Biochemist: What surface does the binder cover on our target, a HalOD1 output domain-containing protein from an unclassified Haladaptatus? The binder is a nanobody, and both chains are numbered sequentially, with no antibody scheme.

The target, possibly one domain of the protein: MDDTNTQTPPIDPPRTTRSPHTPMSELVIQAVADAEECDPLMIAPPLYDVIDPDALDAIYARASPRIEFDYADYHIEITPARRVTLQTQ

The starting nanobody: QVQLVESGGGLVQAGGSLRLSCAASGFIPNIVAAHWYRQAPGKEREWVAAISRNTPRTHYADSVKGRFTISRDNAKNTVYLQMNSLKPEDTAVYYCNVLKRVSPFYGDQYWGQGTQVTVSA

Modelled complex:
Amino acid sequence: MDDTNTQTPPIDPPRTTRSPHTPMSELVIQAVADAEECDPLMIAPPLYDVIDPDALDAIYARASPRIEFDYADYHIEITPARRVTLQTQ
Amino acid sequence: QVQLVESGGGLVQAGGSLRLSCAASGFIPNIVAAHWYRQAPGKEREWVAAISRNTPRTHYADSVKGRFTISRDNAKNTVYLQMNSLKPEDTAVYYCNVLKRVSPFYGDQYWGQGTQVTVSA
């Protein structure tokens, strides 16, 4: 009889998705701030006026979907690799 | 507690102008930005404009670009909104919002009570 060795991968996600101080909403804000070369707190409108940042963070806590939306003169794409890309509009 | 006080609202005919002011009643450390918002009856609050505390950077909603100008006088702890070419759809309560840095990505918001702007046809 074969022993089936089923290893469960570690439950801990990549650090960028489970870290309490690197939520996906902050990665979006940082990407825009880098493109604008300005303070993250100067991005306007604030992200919460466009998309619910808590909901965005909650989605990426346990999943890696592709999400697209417009924000601050950019088209934002979040890839399954949890990478934020920007395209100017 | 520190409060923001808006003033300068009123009744004006379409095409007219108003200048709103927002003054702080006390000291707020580490201010990074100020905003104007507005809320018309039965509508959600709408962002209007933003200005950096320490750089010339400003931003405007598309609906007000070219008509409204946000400015500041840091010595007076006052933010202004010059509203030109006013339209009936600009009728709303206008709110001042100041953002105080707490961390690189989080700021505490300070809100005024609002000032009514009414634009008659």

Structural biologist: It covers a patch of short helical stretches and loops. The target's P40, L41, M42, A44, P45 and P46 offer nonpolar surface, with acidic E36, D39 and D49 around them and a helix bearing E26, I29 and Q30 alongside. All three CDRs and part of the framework make contact. Nothing here is measured in a lab: the structures are computed, and so is the verdict on each change.

Biochemist: The opening round pairs R101H and P104D in CDR3. R101 forms a salt bridge with the target's D39 and rests against L41, while P104 grazes P40 and L41. True or false: the pair would cost the nanobody some binding.

Structural biologist: True, predicted binding falls sharply, and no reliable pose emerges. Trading a positive charge for a negative one near the target's D39 is plausibly unfavorable, though neither substitution can be blamed alone.

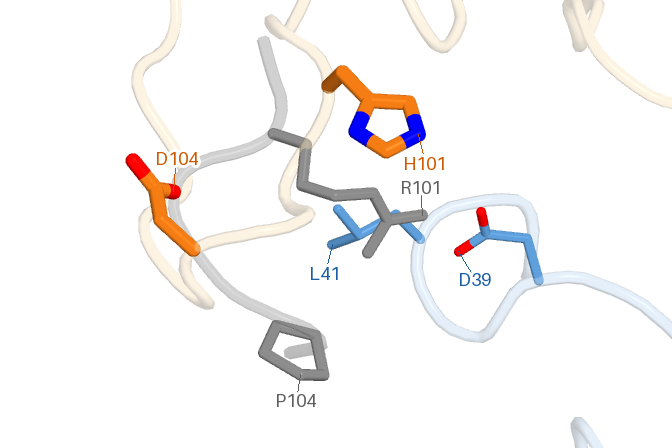
R101H and P104D near the target's D39 and L41, with the variant laid onto the earlier pose, old side chains gray, new ones orange and target residues blue. These views use one predicted model apiece and draw its polar contacts as dashes; the text counts only contacts that most of the models share.

Biochemist: A33 in CDR1 only brushes the target's L41 and M42. How does A33V look for binding?

Structural biologist: Poor; predicted binding deteriorates. The nanobody cannot be placed with confidence, so there are no contacts to explain why a slightly larger side chain fares worse here.

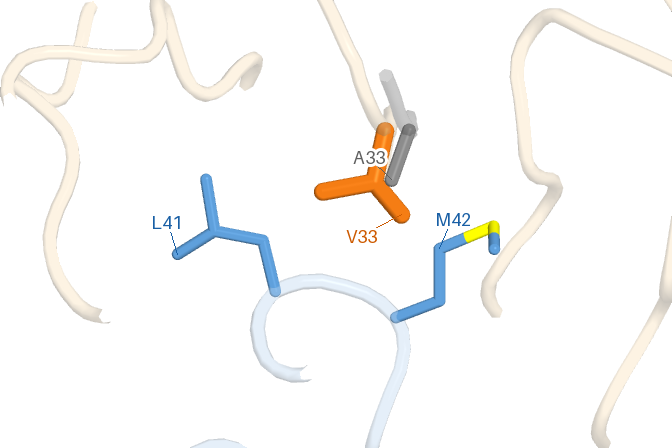
A33V beside the target's L41 and M42.

Biochemist: R57 in CDR2 makes a salt bridge to the target's E36 and lies against C38, and Q109 in CDR3 hydrogen-bonds to Y48. Could R57N with Q109I cost the binder some grip?

Structural biologist: Yes, the modelled grip loosens greatly, and the pose becomes uncertain. Asparagine has no charge and isoleucine's side chain cannot hydrogen-bond, so either loss might matter.

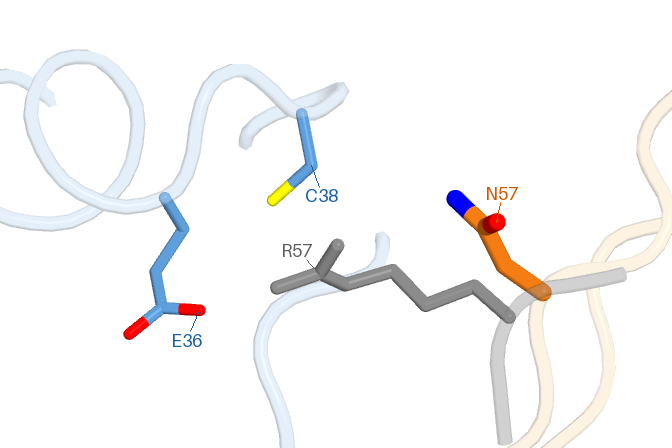
R57N near the target's E36 and C38.

Biochemist: Would S52I with R57L help or hurt? Both are in CDR2, with S52 against the target's M42 and R57 at E36 and C38.

Structural biologist: Hurt, by the prediction, and again there is no dependable pose. Leucine cannot pair with an acid, and isoleucine may crowd the target's M42, but this round doesn't separate those effects.

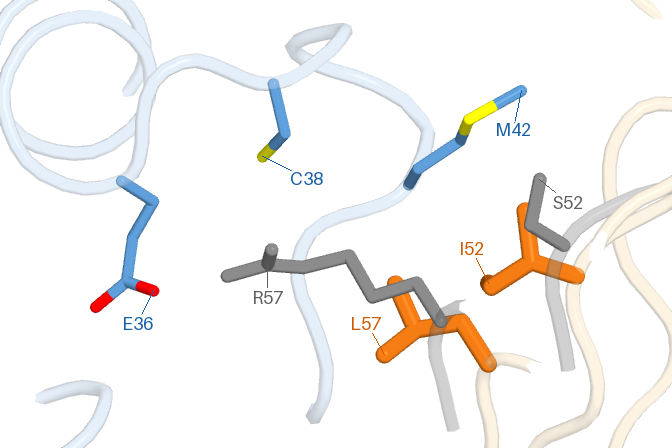
R57L and S52I with the target's E36, C38 and M42.

Biochemist: L99 in CDR3 leans on the target's L41. True or false: L99W would weaken binding.

Structural biologist: True, the predicted loss is large, with no trustworthy placement of the binder. Tryptophan is hydrophobic too, but I suspect it is too bulky for this space.

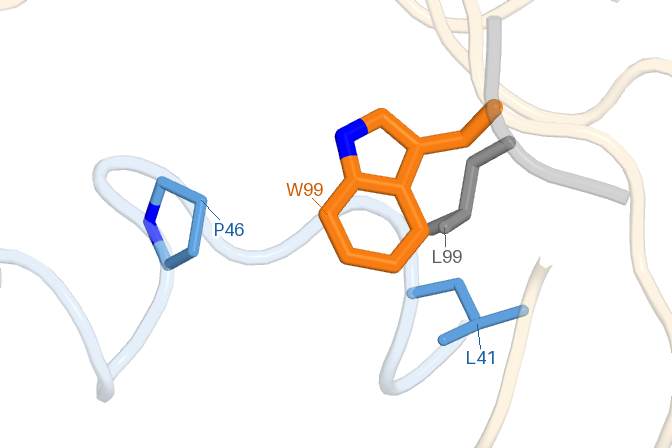
L99W near the target's L41 and P46.

Biochemist: How does P104R look? The proline just skims the target's P40 and L41.

Structural biologist: Promising: predicted binding improves, making this the best design so far. R104 hydrogen-bonds to the target's Q30 and lies against P40. A long side chain with a polar tip apparently reaches a partner that proline cannot.

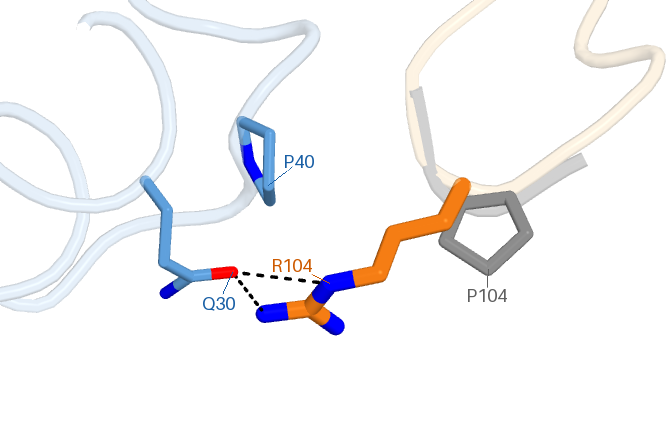
P104R with the target's Q30 and P40.

Biochemist: With R104 carried forward, could L99P and R101P cost some grip? Both old residues touch the target's L41, and R101 pairs with D39.

Structural biologist: Yes, the computed grip is far weaker, with no convincing pose. The salt bridge cannot survive, and two prolines may also distort CDR3 by restricting its backbone.

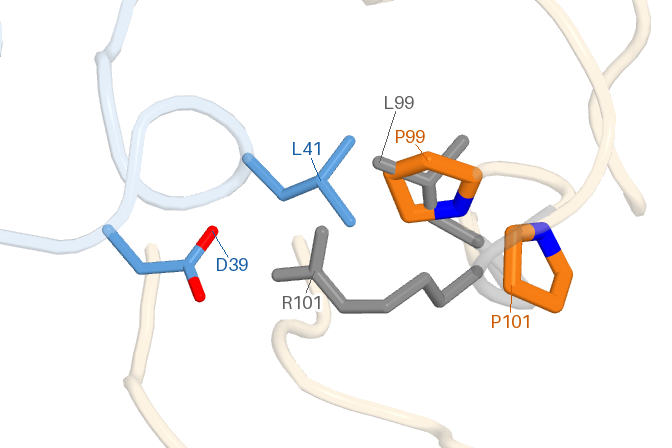
R101P and L99P near the target's D39 and L41.

Biochemist: F105 in CDR3 nestles against the target's E26, I29, Q30 and P40. Would F105W help or hurt?

Structural biologist: It is expected to hurt. Tryptophan touches the same residues, so the contacts alone don't explain it. Perhaps the larger ring fits less comfortably while reaching nothing new.

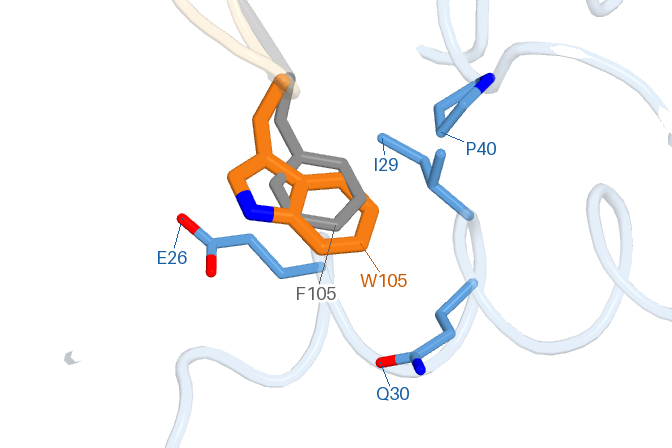
F105W among the target's E26, I29, Q30 and P40, with the old binder laid onto the new pose.

Biochemist: In CDR2, I51 hardly meets the target's M42, while S52 sits against it. True or false: I51M with S52I would cost binding.

Structural biologist: True, predicted binding declines. M51 makes no lasting contact, and I52 still meets M42. The binder's V32 picks up M42 and its W47 picks up D49, but R57 comes away from the target's C38 and M42. Extra bulk at 52 may displace that arginine, though I51M could contribute.

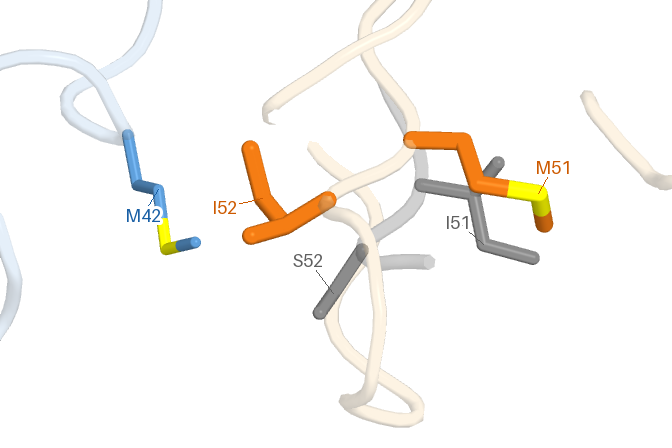
S52I and I51M beside the target's M42.

Biochemist: H59 in CDR2 rests on the target's A44. How does H59M look?

Structural biologist: Unremarkable, with predicted binding about the same, so H59 stays. Methionine keeps the A44 contact and also reaches the target's M42. This position seems to have some latitude, and an added contact need not bring a gain.

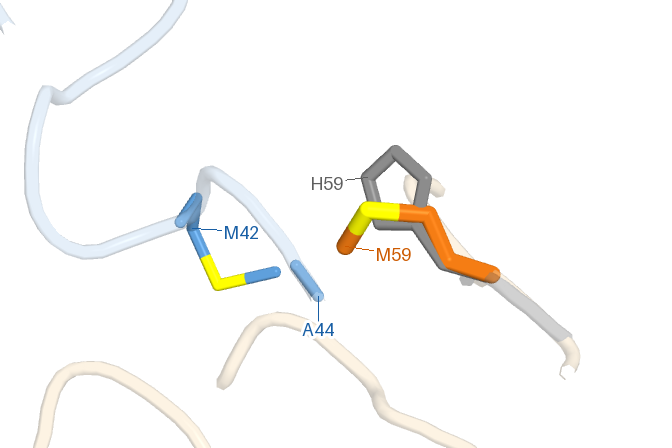
H59M with the target's M42 and A44.

Biochemist: In the best design so far, R57 lies against the target's C38 and M42, and L99 against L41. Could R57S with L99E loosen the grip?

Structural biologist: Yes, the modelled grip loosens drastically, and no pose is reliable. Serine lacks arginine's reach, and glutamate brings a negative charge to a nonpolar spot on an acidic target. Either could be responsible.

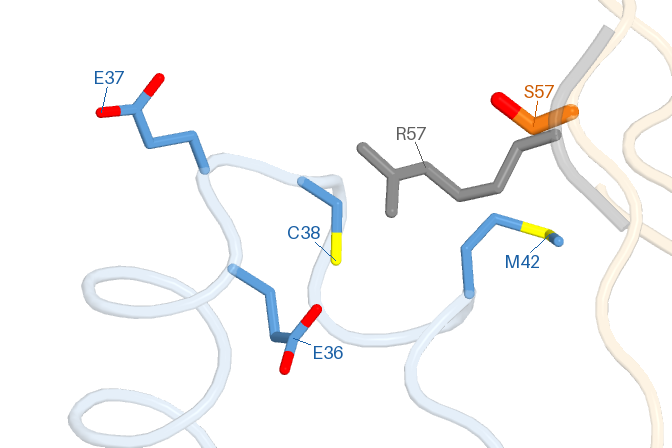
R57S near the target's E36, E37, C38 and M42.

Biochemist: Would A33V with R53I help or hurt? A33 now rests against the target's M42, and R53 in CDR2 has no consistent contact.

Structural biologist: Help, according to the prediction, and both are carried forward. V33 stays against M42, I53 makes no lasting contact, and the binder's L99 eases off the target's L41. None of that explains the gain. A33V alone fared worse in the starting design, so its effect may depend on I53 or R104, or R53I may be doing the work.

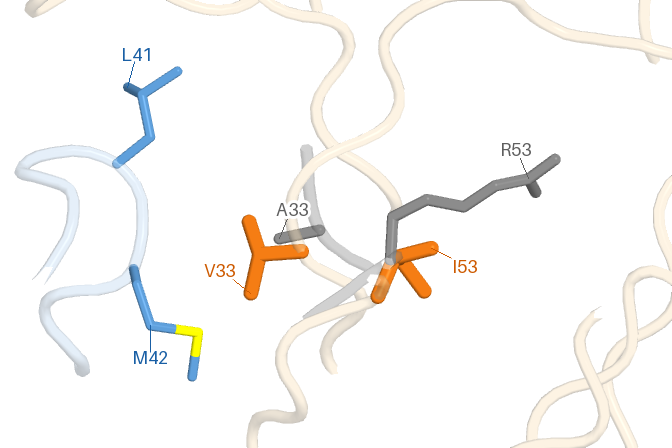
A33V and R53I with the target's L41 and M42.

Biochemist: True or false: I51F with F105Y would cost binding. I51 grazes the target's M42, and F105 contacts E26, I29, Q30 and P40.

Structural biologist: True, the expected loss is severe, and the pose is no longer credible. Tyrosine's hydroxyl may not fit by the target's I29, or phenylalanine at 51 may disturb the nanobody's own packing.

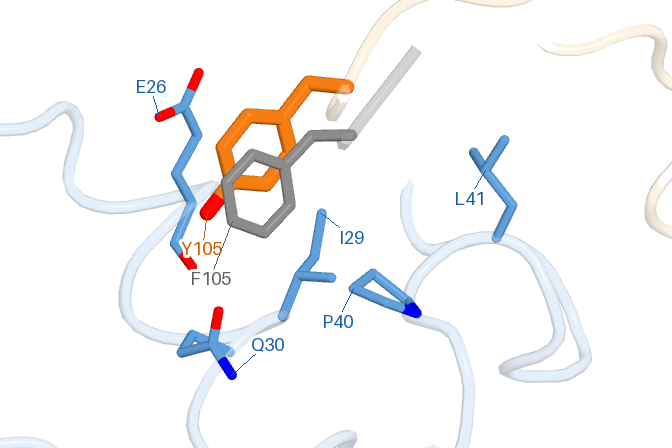
F105Y near the target's E26, I29, Q30, P40 and L41, with the variant laid onto the earlier pose.

Biochemist: How does S52F look on its own? The serine still sits against the target's M42.

Structural biologist: Very poor; predicted binding deteriorates sharply. F52 touches M42, but the binder shifts. Its L99 regains the target's L41, while V33 loses M42 and R57 loses both C38 and M42. Together with the pairs containing S52I, this suggests there is room only for a small residue.

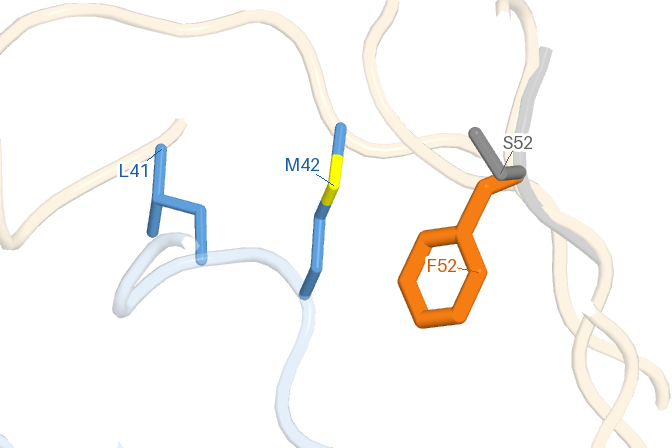
S52F beside the target's L41 and M42, with the old binder laid onto the new pose.

Biochemist: G107 in CDR3 makes only glancing contact with the target's L41. Could G107A cost some grip?

Structural biologist: No, the computed grip tightens, and A107 joins the best design so far. Its methyl group settles against L41, probably filling a small nonpolar gap. Replacing glycine may also steady the loop.

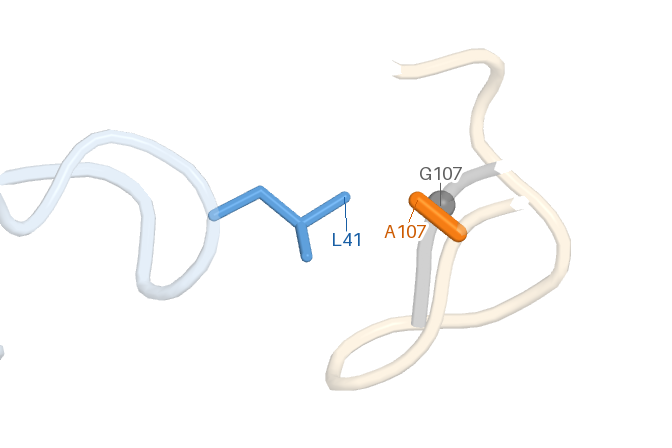
G107A next to the target's L41.

Biochemist: R104 hydrogen-bonds to the target's Q30 and lies on P40. Would R104Y help or hurt?

Structural biologist: It is predicted to help, so Y104 is kept. Tyrosine retains the hydrogen bond and the P40 contact, and also presses against Q30, although the binder's R57 slips off the target's M42. Positive charge seems unnecessary at 104; reach, a polar tip and a flat packing surface likely matter more.

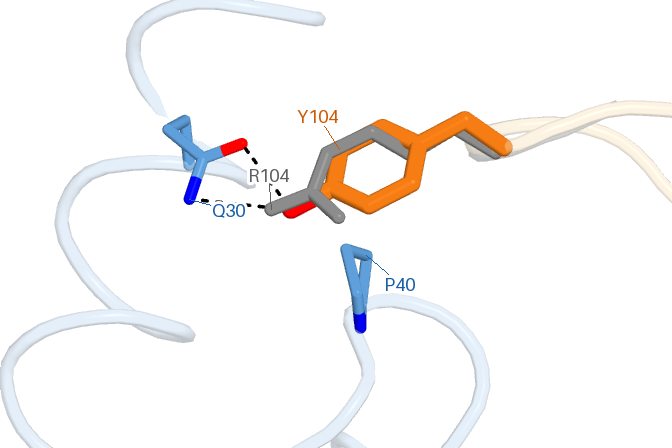
R104Y with the target's Q30 and P40.

Biochemist: True or false: F105L would cost binding. The ring still meets the target's E26, I29, Q30 and P40.

Structural biologist: True, predicted binding drops steeply. Leucine keeps E26 and P40 but loses I29 and Q30. Being hydrophobic is apparently not enough, and the shorter side chain probably leaves the site underfilled.

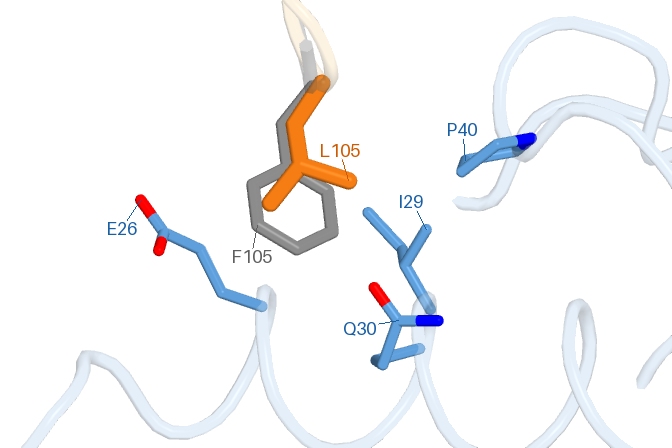
F105L among the target's E26, I29, Q30 and P40.

Biochemist: How does Y104P with F105I look? Y104 holds the target's Q30 and P40, and F105 has those same contacts plus E26 and I29.

Structural biologist: Very poor; modelled binding is far weaker. P104 only brushes the target's D39, P40 and L41, and I105 reaches just E26 and P40, so neither holds Q30. The binder's V33 gains L41, and its R57 and H59 gain M42, but these seem unable to make up for the weakened hold on the helix.

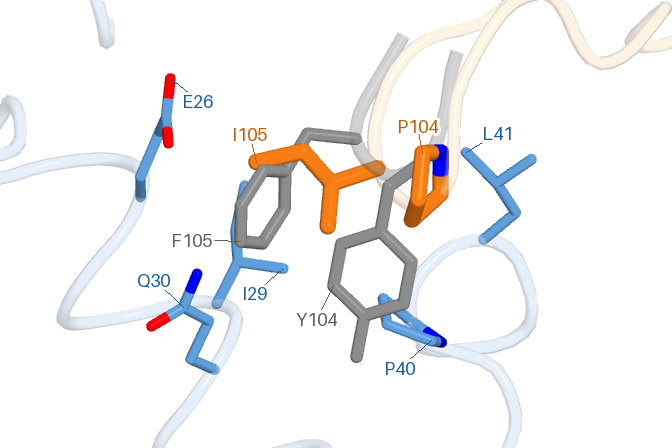
F105I and Y104P with the target's E26, I29, Q30, P40 and L41.

Biochemist: L99 now only skims the target's L41 and Y48. Could L99G cost any grip?

Structural biologist: Yes, the predicted grip loosens. G99 has no lasting contact, and the binder's Q109 stops resting on the target's Y48. Leucine may support its CDR3 neighbors even when it hardly touches the target itself.

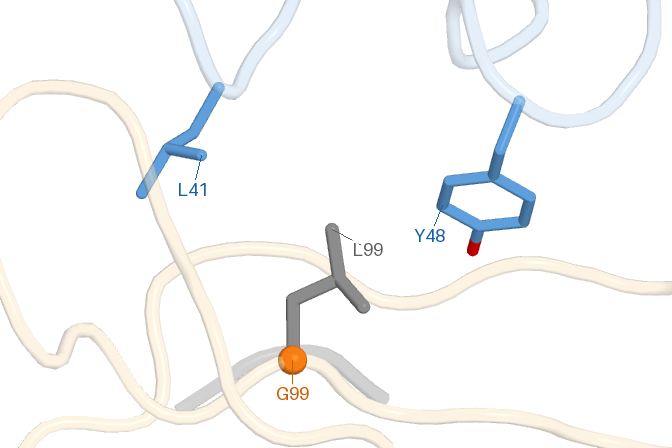
L99G near the target's L41 and Y48.

Biochemist: Which design comes out best overall?

Structural biologist: The one carrying A33V, R53I, P104Y and G107A. Its predicted binding is far better than that of the starting design, and its interface is modelled with confidence.

Its sequence: QVQLVESGGGLVQAGGSLRLSCAASGFIPNIVVAHWYRQAPGKEREWVAAISINTPRTHYADSVKGRFTISRDNAKNTVYLQMNSLKPEDTAVYYCNVLKRVSYFYADQYWGQGTQVTVSA

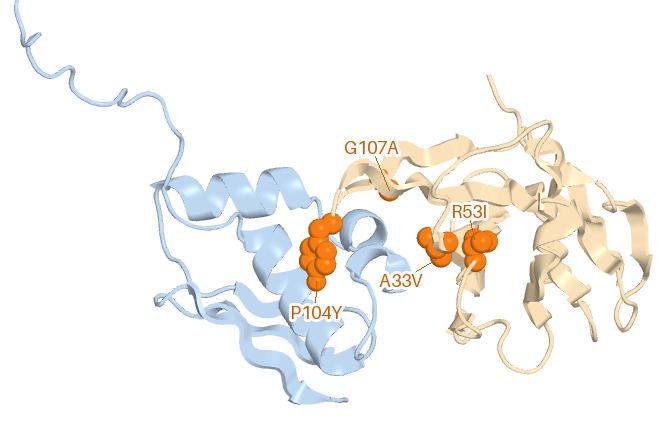
The whole final complex, with the target pale blue, the binder pale orange and side chains that differ from the start as orange spheres.

Biochemist: So what does this target want from a binder?

Structural biologist: The predictions favor a closely fitted CDR3. At binder position 105 they prefer phenylalanine, spanning the target's E26, I29, Q30 and P40; tryptophan and leucine each do worse. At 104 they favor a long side chain that hydrogen-bonds to Q30 and covers P40, with tyrosine ahead of arginine and arginine ahead of proline. Alanine suits 107, against the target's L41, and leucine at 99 beats both tryptophan and glycine.

Around the target's M42, they favor a small serine at binder position 52, while 59 accepts histidine or methionine. V33 and I53 are supported only as a pair. The binder's R101, paired with D39, and R57, against C38 and now bonded to the backbone of E36, look worth keeping, although they are only ever replaced alongside other residues. The binder's Y37, W47 and Y106 meet the target's D49, A44 and P45, and E26 respectively, but remain untested.

The predictions argue against bulk at 52 or 99, an empty space at 99 and an aliphatic residue at 105. More tentatively, they discourage acids or prolines in the contacting part of CDR3.